Q: The target is the SufE family protein from Sessilibacter corallicola, and the binder is a nanobody, numbered sequentially along its chain.
Target sequence: MKAESQFFDMSAVDINQLHQAKGWQQKYKLLLRWGKLIQPDCAIRIDDFKLNACEANTWVKCTKLLENSDPILTIRFDSESSVVKGLGILILYHCHEKSFEAVRDFDLDGLMTDLQLTSHLSPSRVNGFLSLWTAVKSFCKHH
Starting nanobody: QVQLQESGGGLVQPGGSLRLSCAASGTSSRLYYSGWYRQAPGKERELVASITSSGSTYYAESVEGRFTISRDNVKNTLYLQMNSLKPEDTAMYYCRDIYRGSWGQGTQVTVSS

Modelled complex:
């Protein structure tokens, strides 16, 4: 199991720092910095894992892992857009290695509203980010 | 779904202490990213303290050093220890499951001689 994870070390990510940051530019800089933790994952850069609604080349591979009969989501994620990688940290932080129930309960829209980030992003960047979220939710719904 | 119930509010003198509790229940009651907000009369609700799934904490500048947030993952309960209370801390205090976007009903804290 661990050999298939293209690890990105979430220990450097502290979402509370986003609440402490003054204004959207500082929050955005934190996300971009954390996005650099997502290392290129050439093994998933194939059409099977490509997000069709994303203008930037972006790939996601979701896997179900059973832990004590509880389905756990694992995510491999890569993008040629540093912005999409940065926003993707929000999804990875809250969903990677979490139960399917926890993923279905996660309120990404509420978090984005609290952080006041959506109004400062281009539609294409928002759409790419939301296509990742849609793929993650769809995986947990259908598997 | 998660249901949140606050307790521990009340009337206290300046300099006193209170401990707020927030019990989570329901079909999924584990608390992940959660926190305490407060709303004074005529003001907007503000984040007072939060704690991440990994245990990292945040405090508003006005309460740093006086308030301590903690979480008991066995009891699925969030706490706020409030020391050295001031009249300015008077507010309705709300527990929030930030991860799910859920709110508690609130508990009143009044600091007055």
């Amino acid at each position: 199991m661990k050999a298939e994870s293209q690890f990105f070390d979430m220990s450097a990510v502290d979402i509370n720092q986003l609440h402490q940051a003054k204004g959207w530019q500082q929050k955005y800089k934190l996300l971009l910095r954390w996005g650099k933790l997502i290392q290129p994952d050439c093994a998933i850069r194939i059409d099977d894992f490509k997000l069709n609604a994303c203008e930037a080349n972006t790939w996601v591979k979701c896997t179900k892992l059973l832990e004590n009969s509880d389905p756990i989501l694992t995510i491999r994620f890569d993008s040629e857009s540093s912005v999409v990688k940065g926003l993707g940290i929000l999804i990875l932080y809250h969903c990677h290695e979490k139960s399917f129930e926890a993923v279905r309960d996660f309120d990404l829209d509420g978090l984005m509203t609290d952080l006041q980030l959506t109004s400062h992003l281009s539609p294409s960047r928002v759409n790419g980010f939301l296509s990742l979220w849609t793929a993650v939710k769809s995986f947990c719904k259908h598997h | 779904q998660v249901q949140l119930q606050e307790s521990g509010g009340g009337l206290v003198q300046p300099g006193g202490s209170l401990r707020l509790s927030c019990a989570a229940s329901g079909t999924s009651s584990r608390l992940y990213y959660s926190g305490w907000y407060r709303q004074a009369p005529g003001k907007e609700r503000e984040l007072v303290a939060s704690i991440t799934s990994s245990g990292s904490t945040y405090y508003a500048e006005s309460v740093e050093g006086r308030f301590t947030i903690s979480r008991d993952n066995v009891k699925n309960t969030l706490y706020l220890q409030m020391n050295s209370l001031k009249p300015e801390d008077t507010a309705m205090y709300y527990c929030r499951d930030i991860y799910r976007g859920s709110w508690g009903q609130g508990t009143q804290v009044t600091v007055s001689s």
The structures are modelled, and any change in binding reported here is a computed prediction, not a measurement.

Q: Round one combines S34→G in CDR1, T52→Y in CDR2 and G101→W in CDR3. S34 has no steady contact with the target, T52 lightly touches the target's D14, N16 and Y93, and G101 grazes its D107. Do the three mutations strengthen or weaken the predicted complex?

A: They weaken it, by a large predicted margin, so the starting design stays the running best. The model finds no binding pose it can trust, so there are no new contacts to read, and the blame can't be divided among the three.

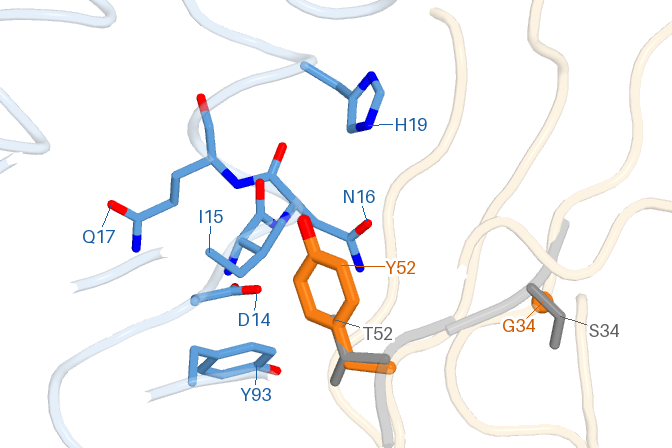
T52→Y and S34→G laid onto the earlier design's pose, near target residues D14, I15, N16, Q17, H19 and Y93, with old side chains gray, new ones orange and the target's residues blue. In every panel, a dashed line is a polar contact in that particular model; only those that persist from model to model count as bonds in the text.

Q: Next come S28→G in CDR1, T52→N in CDR2 and R100→F in CDR3. S28 hydrogen-bonds to the target's E101, T52 makes the same light touches as before, and R100 packs against D105 and forms a salt bridge with it. Is this binder predicted to be stickier?

A: No, far less sticky; the running best is unchanged. Again the modelled pose can't be trusted. One likely factor is charge: phenylalanine can't form a salt bridge with the target's acidic D105. The other two mutations may contribute as well.

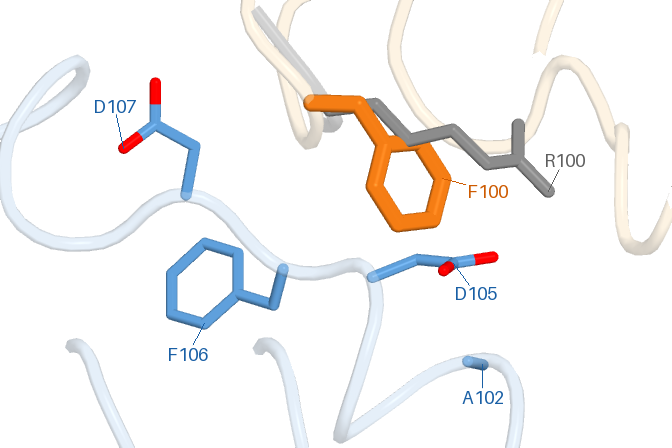
R100→F laid onto the earlier design's pose, near target residues A102, D105, F106 and D107.

Q: Now Y58→G in CDR2 joins I98→F and G101→W in CDR3. Y58 packs against the target's N16 and Q20, I98 has no steady contact, and G101 only grazes D107. Is this variant expected to retain less affinity than the running best?

A: No, it is predicted to hold far more, and all three mutations carry forward. G58 keeps only a light touch on N16 and Q20. F98 now packs on the target's H19, while W101 packs on H19, D107, G110, L111 and D114 and hydrogen-bonds to the backbone of D107. The binder's Y32 also gains packing and a hydrogen bond at D105, though S28 loses its bond to E101. The large aromatic side chains probably fill space the old residues left open, but the three changes aren't separated.

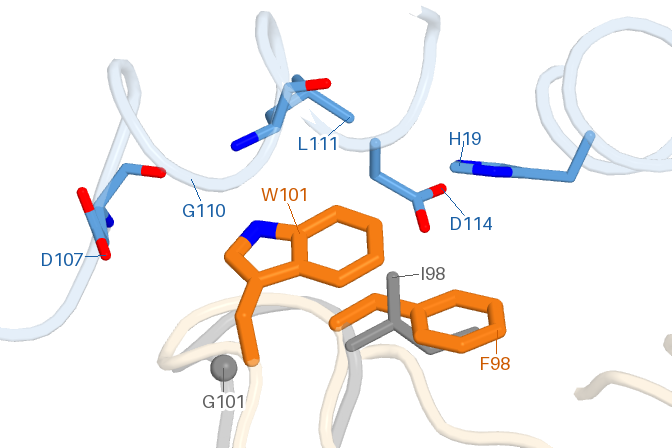
G101→W and I98→F beside target residues H19, D107, G110, L111 and D114.

Q: On that new running best, T52→Y is tried alone. T52 lightly touches the target's I15, N16 and Y93. Does the mutation strengthen or weaken the predicted complex?

A: It weakens it greatly, and T52 stays. Y52 does gain contacts: it packs on the target's I15 and N16 and hydrogen-bonds to D14 and to the backbone of N16. Meanwhile the binder's Y33 loses a hydrogen bond to the backbone of I15, and L47 stops packing on H19. Perhaps the bulky newcomer disturbs its neighbors, but the contacts don't fully explain so large a drop.

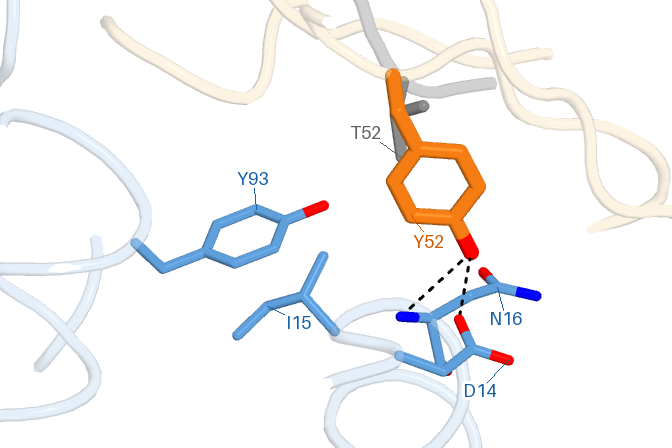
T52→Y beside target residues D14, I15, N16 and Y93.

Q: T57→I, also in CDR2, is another single change. T57 makes slight contact with the target's N16. Does it make the binder stickier in the prediction?

A: Yes, stickier, and I57 joins the running best. Yet I57 touches N16 as lightly as threonine did, and Y33 loses its hydrogen bond to the backbone of I15. The contacts don't show where the predicted gain comes from.

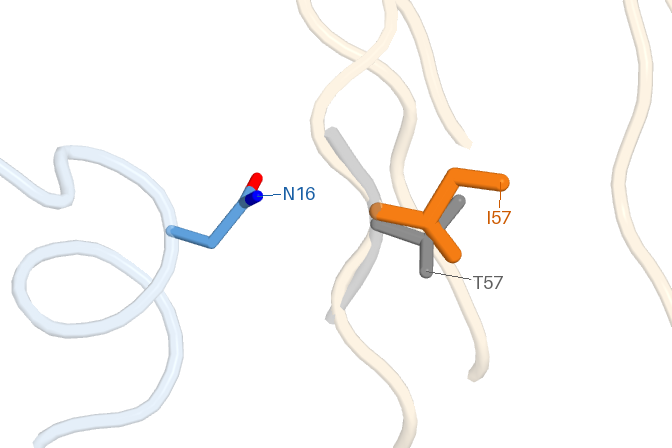
T57→I beside target residue N16.

Q: With I57 in place, T52→Y is tried alone again. T52 still has only its light touches on the target's I15, N16 and Y93. Is the variant predicted to retain less affinity than the running best?

A: Yes, far less, so T52 remains. Y52 now packs on Y93 and hydrogen-bonds to its backbone, but S56 loses its backbone hydrogen bond to the target's N16, and F98 no longer packs on H19. The new contacts may simply cost more than they bring.

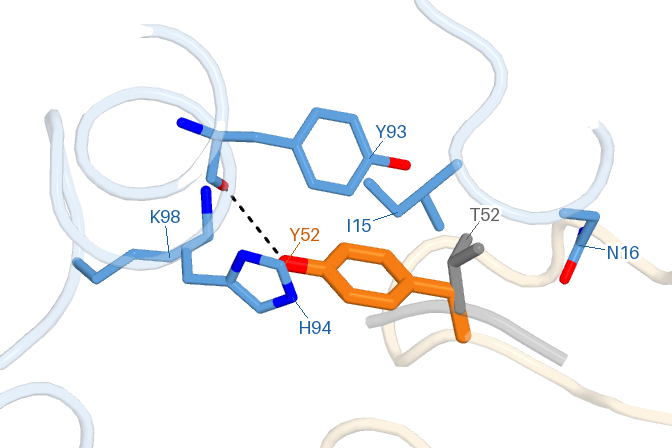
T52→Y beside target residues I15, N16, Y93, H94 and K98.

Q: This round joins G58→A and Y59→F in CDR2 with Y99→N in CDR3. G58 lightly touches the target's N16 and Q20, and Y59 touches Q20. Y99 packs on H94, A102 and F106, hydrogen-bonds to the backbone of H94, and shares a backbone-to-backbone bond with D107. Is the complex predicted to be stronger or weaker?

A: Much weaker; none of the three is kept. A58 packs on the target's N16, but F59 has no steady contact, and S56 loses its backbone bond to N16. N99 keeps only the backbone bond with D107. Losing a broad aromatic surface at 99 is a plausible cause, though not an isolated one.

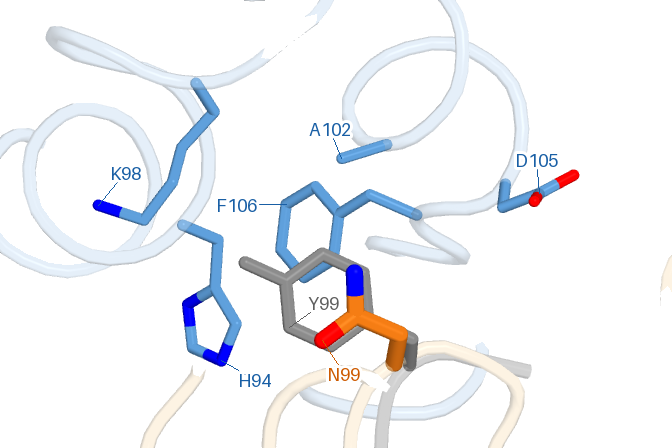
Y99→N beside target residues H94, K98, A102, D105 and F106.

Q: Y33→A in CDR1 is now combined with T52→Y and G55→R in CDR2. Y33 packs on the target's I15 and H19 and hydrogen-bonds to N16; T52 has its usual light touches, and G55 has no steady contact. Is this combination predicted to be stickier?

A: Yes, stickier, and all three carry forward. A33 and R55 make no steady contact. Y52, however, packs on the target's I15, H19, Y93 and H94 and hydrogen-bonds to H19 and H94. S56 gains a hydrogen bond to N16, while W101 stops packing on H19. Since T52→Y alone was predicted to be harmful twice, the smaller alanine may make room for it, but the part played by G55→R is unknown.

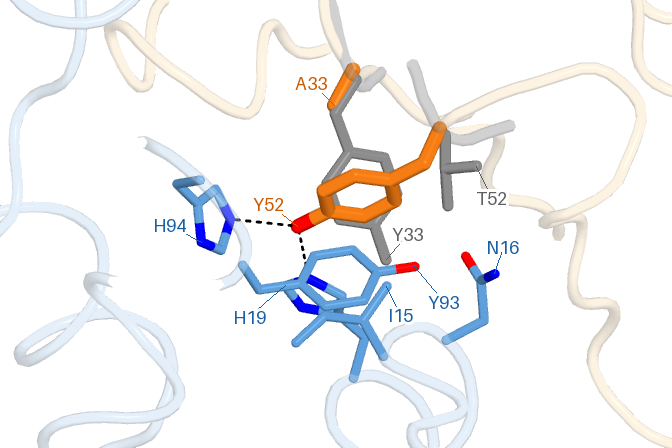
T52→Y and Y33→A beside target residues I15, N16, H19, Y93 and H94.

Q: Next are Y32→K in CDR1 with F98→S and W101→S in CDR3. Y32 packs on the target's A102 and D105 and hydrogen-bonds to D105. F98 packs on H19, and W101 packs on D107, G110, L111 and D114 and bonds to the backbone of D107. Is less affinity expected than in the running best?

A: Yes, far less, so all three aromatics stay. The binder settles into a different modelled pose, where K32 and S101 have no steady contact and S98 only brushes D107. Small or non-aromatic side chains probably can't replace that much packing.

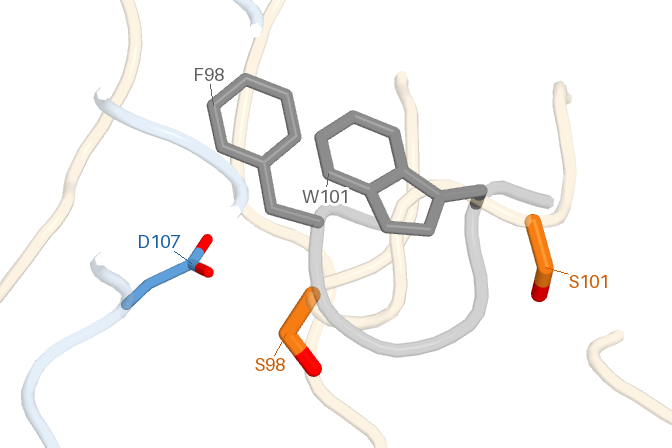
W101→S and F98→S, with the old binder laid onto the new pose, near target residue D107.

Q: G58→Y in CDR2 is joined with F98→Y and W101→S in CDR3. G58 lightly touches the target's N16, F98 packs on H19, and W101 has the broad contacts just described. Does the predicted complex get stronger or weaker?

A: Much weaker, and the running best stands. Y58 packs on the target's N16 and Q20 and hydrogen-bonds to Q20, and Y98 keeps the packing on H19. S101 packs only on G110, with hydrogen bonds to D114 and to the backbone of L111. The lost tryptophan surface is a reasonable suspect, but S56 also loses its backbone bond to N16.

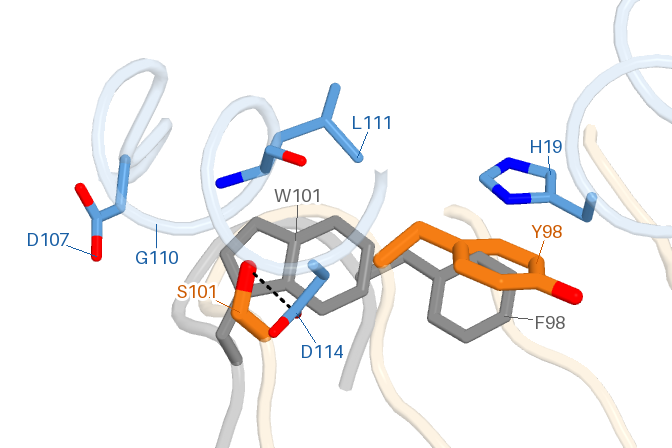
W101→S and F98→Y beside target residues H19, D107, G110, L111 and D114.

Q: S28→Y and Y32→F in CDR1 come with Y52→M in CDR2. S28 hydrogen-bonds to the target's D105, Y32 packs on A102 and D105 and bonds to D105, and Y52 packs on I15, H19, Y93 and H94 while bonding to both histidines. Is the result predicted to be stickier?

A: No, far less sticky, and nothing changes in the running best. No trustworthy pose emerges. Phenylalanine and methionine both lack the hydroxyl of the tyrosines they replace, which may matter at this polar surface, but the shares can't be separated.

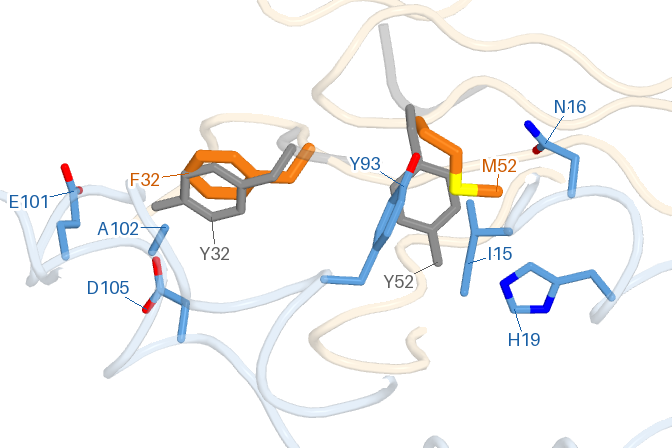
Y52→M and Y32→F laid onto the earlier design's pose, near target residues I15, N16, H19, Y93, E101, A102 and D105.

Q: Y52→T and Y59→S in CDR2 are paired with R100→K in CDR3. Y52 has its packing and histidine bonds, Y59 lightly touches the target's Q20, and R100 packs on D105 and forms a salt bridge with it. Is less affinity predicted to remain?

A: Yes, far less; Y52, Y59 and R100 all stay. The pose shifts. K100 keeps both the packing and the salt bridge, and S59 still brushes Q20, but T52 has only light touches on the target's I15, N16 and Y93. The contacts point toward the smaller side chain at 52, without proving it.

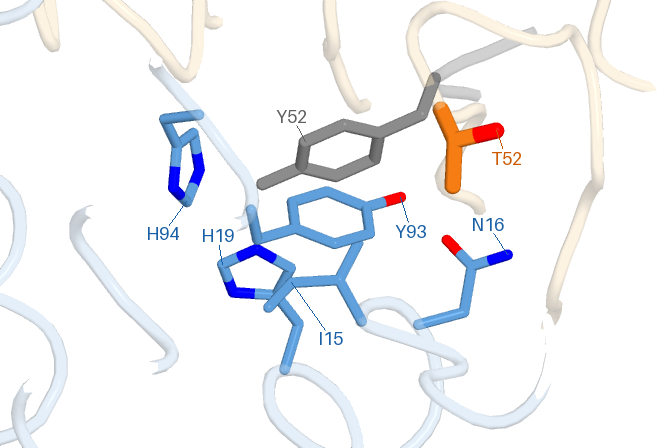
Y52→T beside target residues I15, N16, H19, Y93 and H94.

Q: Y32→F in CDR1 now joins S56→A and G58→Q in CDR2. Y32 packs on the target's A102 and D105 and bonds to D105; S56 hydrogen-bonds to N16 through its backbone and to N16 and Y93 through its side chain; G58 touches N16 lightly. Is the predicted complex stronger or weaker?

A: Much weaker, so the running best holds. F32 still packs on the target's E101, A102 and D105 but loses the hydrogen bond. A56 has no steady contact, while Q58 packs on N16. The pose also shifts, and L47 loses its packing on H19 and Q20. Lost polar contacts at 32 and 56 probably contribute.

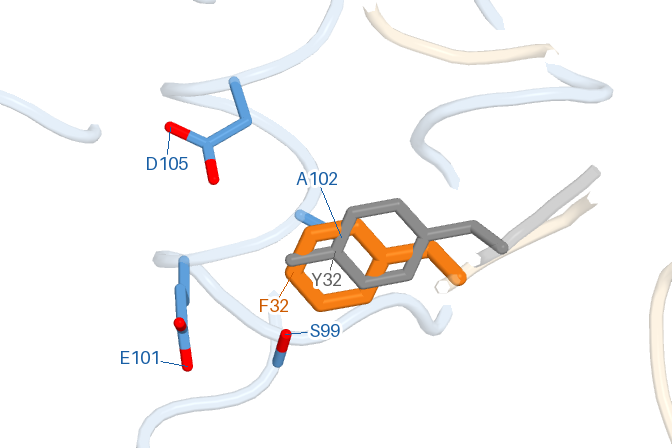
Y32→F beside target residues S99, E101, A102 and D105.

Q: A33→Y in CDR1, G58→Y in CDR2 and W101→S in CDR3 come together. A33 has no steady contact, G58 lightly touches the target's N16, and W101 keeps its broad packing and its bond to the backbone of D107. Is this binder predicted to be stickier?

A: No, far less sticky; none is adopted. Y33 packs on the target's I15, N16 and H19 and bonds to N16, and Y58 packs on N16 and Q20. But Y52 loses its contacts with H19, and S101 has just a hydrogen bond to D107. Crowding between Y33 and Y52 and the lost tryptophan surface are both plausible reasons.

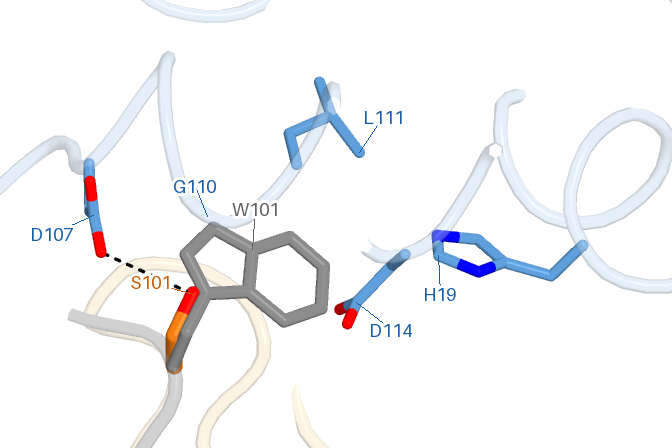
W101→S beside target residues H19, D107, G110, L111 and D114.

Q: Y59→F in CDR2 is tested alone. Y59 only lightly touches the target's Q20. Is the variant expected to retain less affinity than the running best?

A: No, it is predicted to retain about the same, and Y59 stays. F59 touches Q20 just as lightly, so the hydroxyl seems to matter little here.

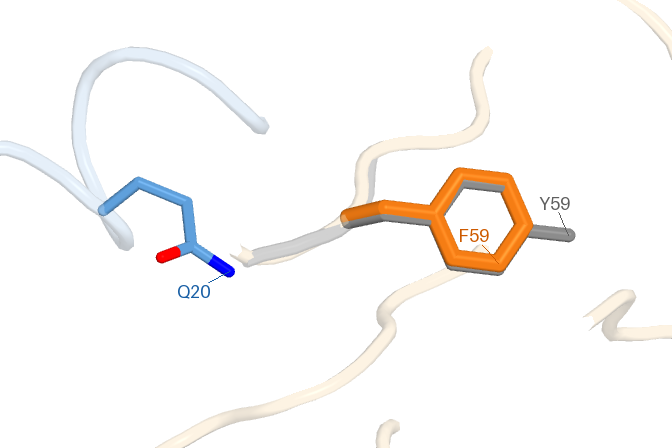
Y59→F beside target residue Q20.

Q: S28→N and R30→K in CDR1 are combined with Y52→Q in CDR2. S28 hydrogen-bonds to the target's D105, R30 lightly touches E101, and Y52 has its packing and bonds to H19 and H94. Is the complex predicted to be stronger or weaker?

A: Weaker, by a plain margin, so the mutations are dropped. N28 and K30 reproduce the old contacts. Q52 packs on the target's I15, N16 and Y93 and bonds to N16, but gives up both histidines. F98 also loses its packing on H19, and R100 its salt bridge with D105. Glutamine's lack of an aromatic ring may be part of the cause.

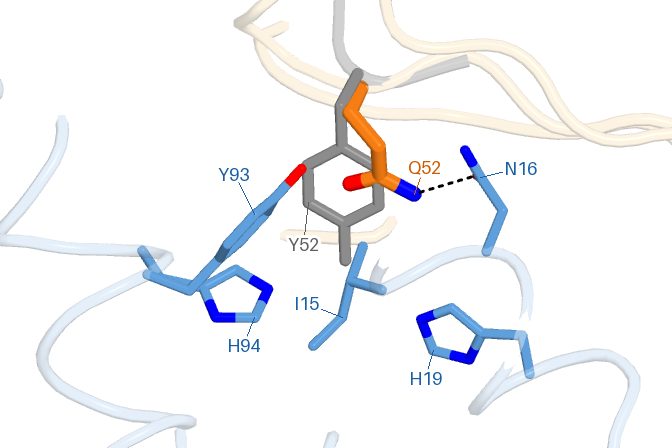
Y52→Q beside target residues I15, N16, H19, Y93 and H94.

Q: Which design ends up best, and what has it accumulated?

A: The running best after Y33→A, T52→Y and G55→R is the overall best, predicted to bind far better than the start. It also carries Y58→G, I98→F, G101→W and T57→I.
Final nanobody: QVQLQESGGGLVQPGGSLRLSCAASGTSSRLYASGWYRQAPGKERELVASIYSSRSIGYAESVEGRFTISRDNVKNTLYLQMNSLKPEDTAMYYCRDFYRWSWGQGTQVTVSS

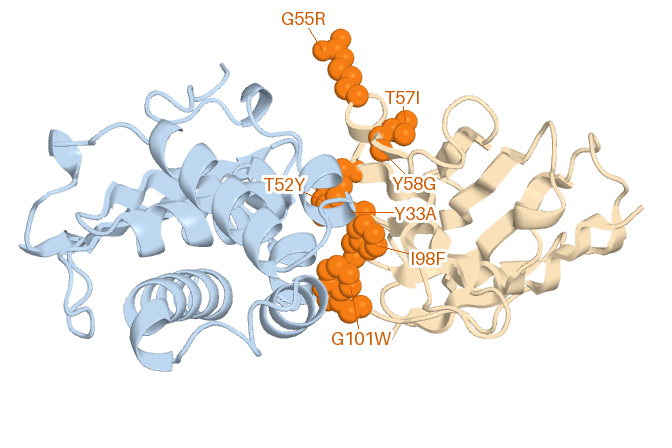
The whole final complex, with the target pale blue, the binder pale orange and the side chains that differ from the start shown as orange spheres.

Q: What does this target want from a binder?

A: The predictions favor a broad aromatic CDR3: W101 over the target's D107, G110, L111 and D114, F98 against H19, and Y99 near H94, A102 and F106. Serine at 101 appears only in much weaker variants, always with other changes. Tyrosine at 98 keeps the H19 contact, but its own effect is unresolved.

The target's acidic patch favors positive charge. R100 pairs with D105, and lysine can make the same contact; R96 pairs with D114 and was never varied. Y32 and S28 add hydrogen bonds to D105, and replacing Y32 with lysine or phenylalanine occurs only in losing combinations.

In CDR2, tyrosine at 52 suits the target's H19, Y93 and H94 when residue 33 is alanine, but is predicted to hurt beside Y33. S56 is worth keeping for its bonds to N16 and Y93. Glycine at 58 serves well, and larger residues there gain contacts without any predicted overall benefit. I57 helps for reasons the contacts don't reveal, while position 59 tolerates phenylalanine. Above all, avoid trading away the CDR3 aromatics or judging a mutation by its own new contacts alone.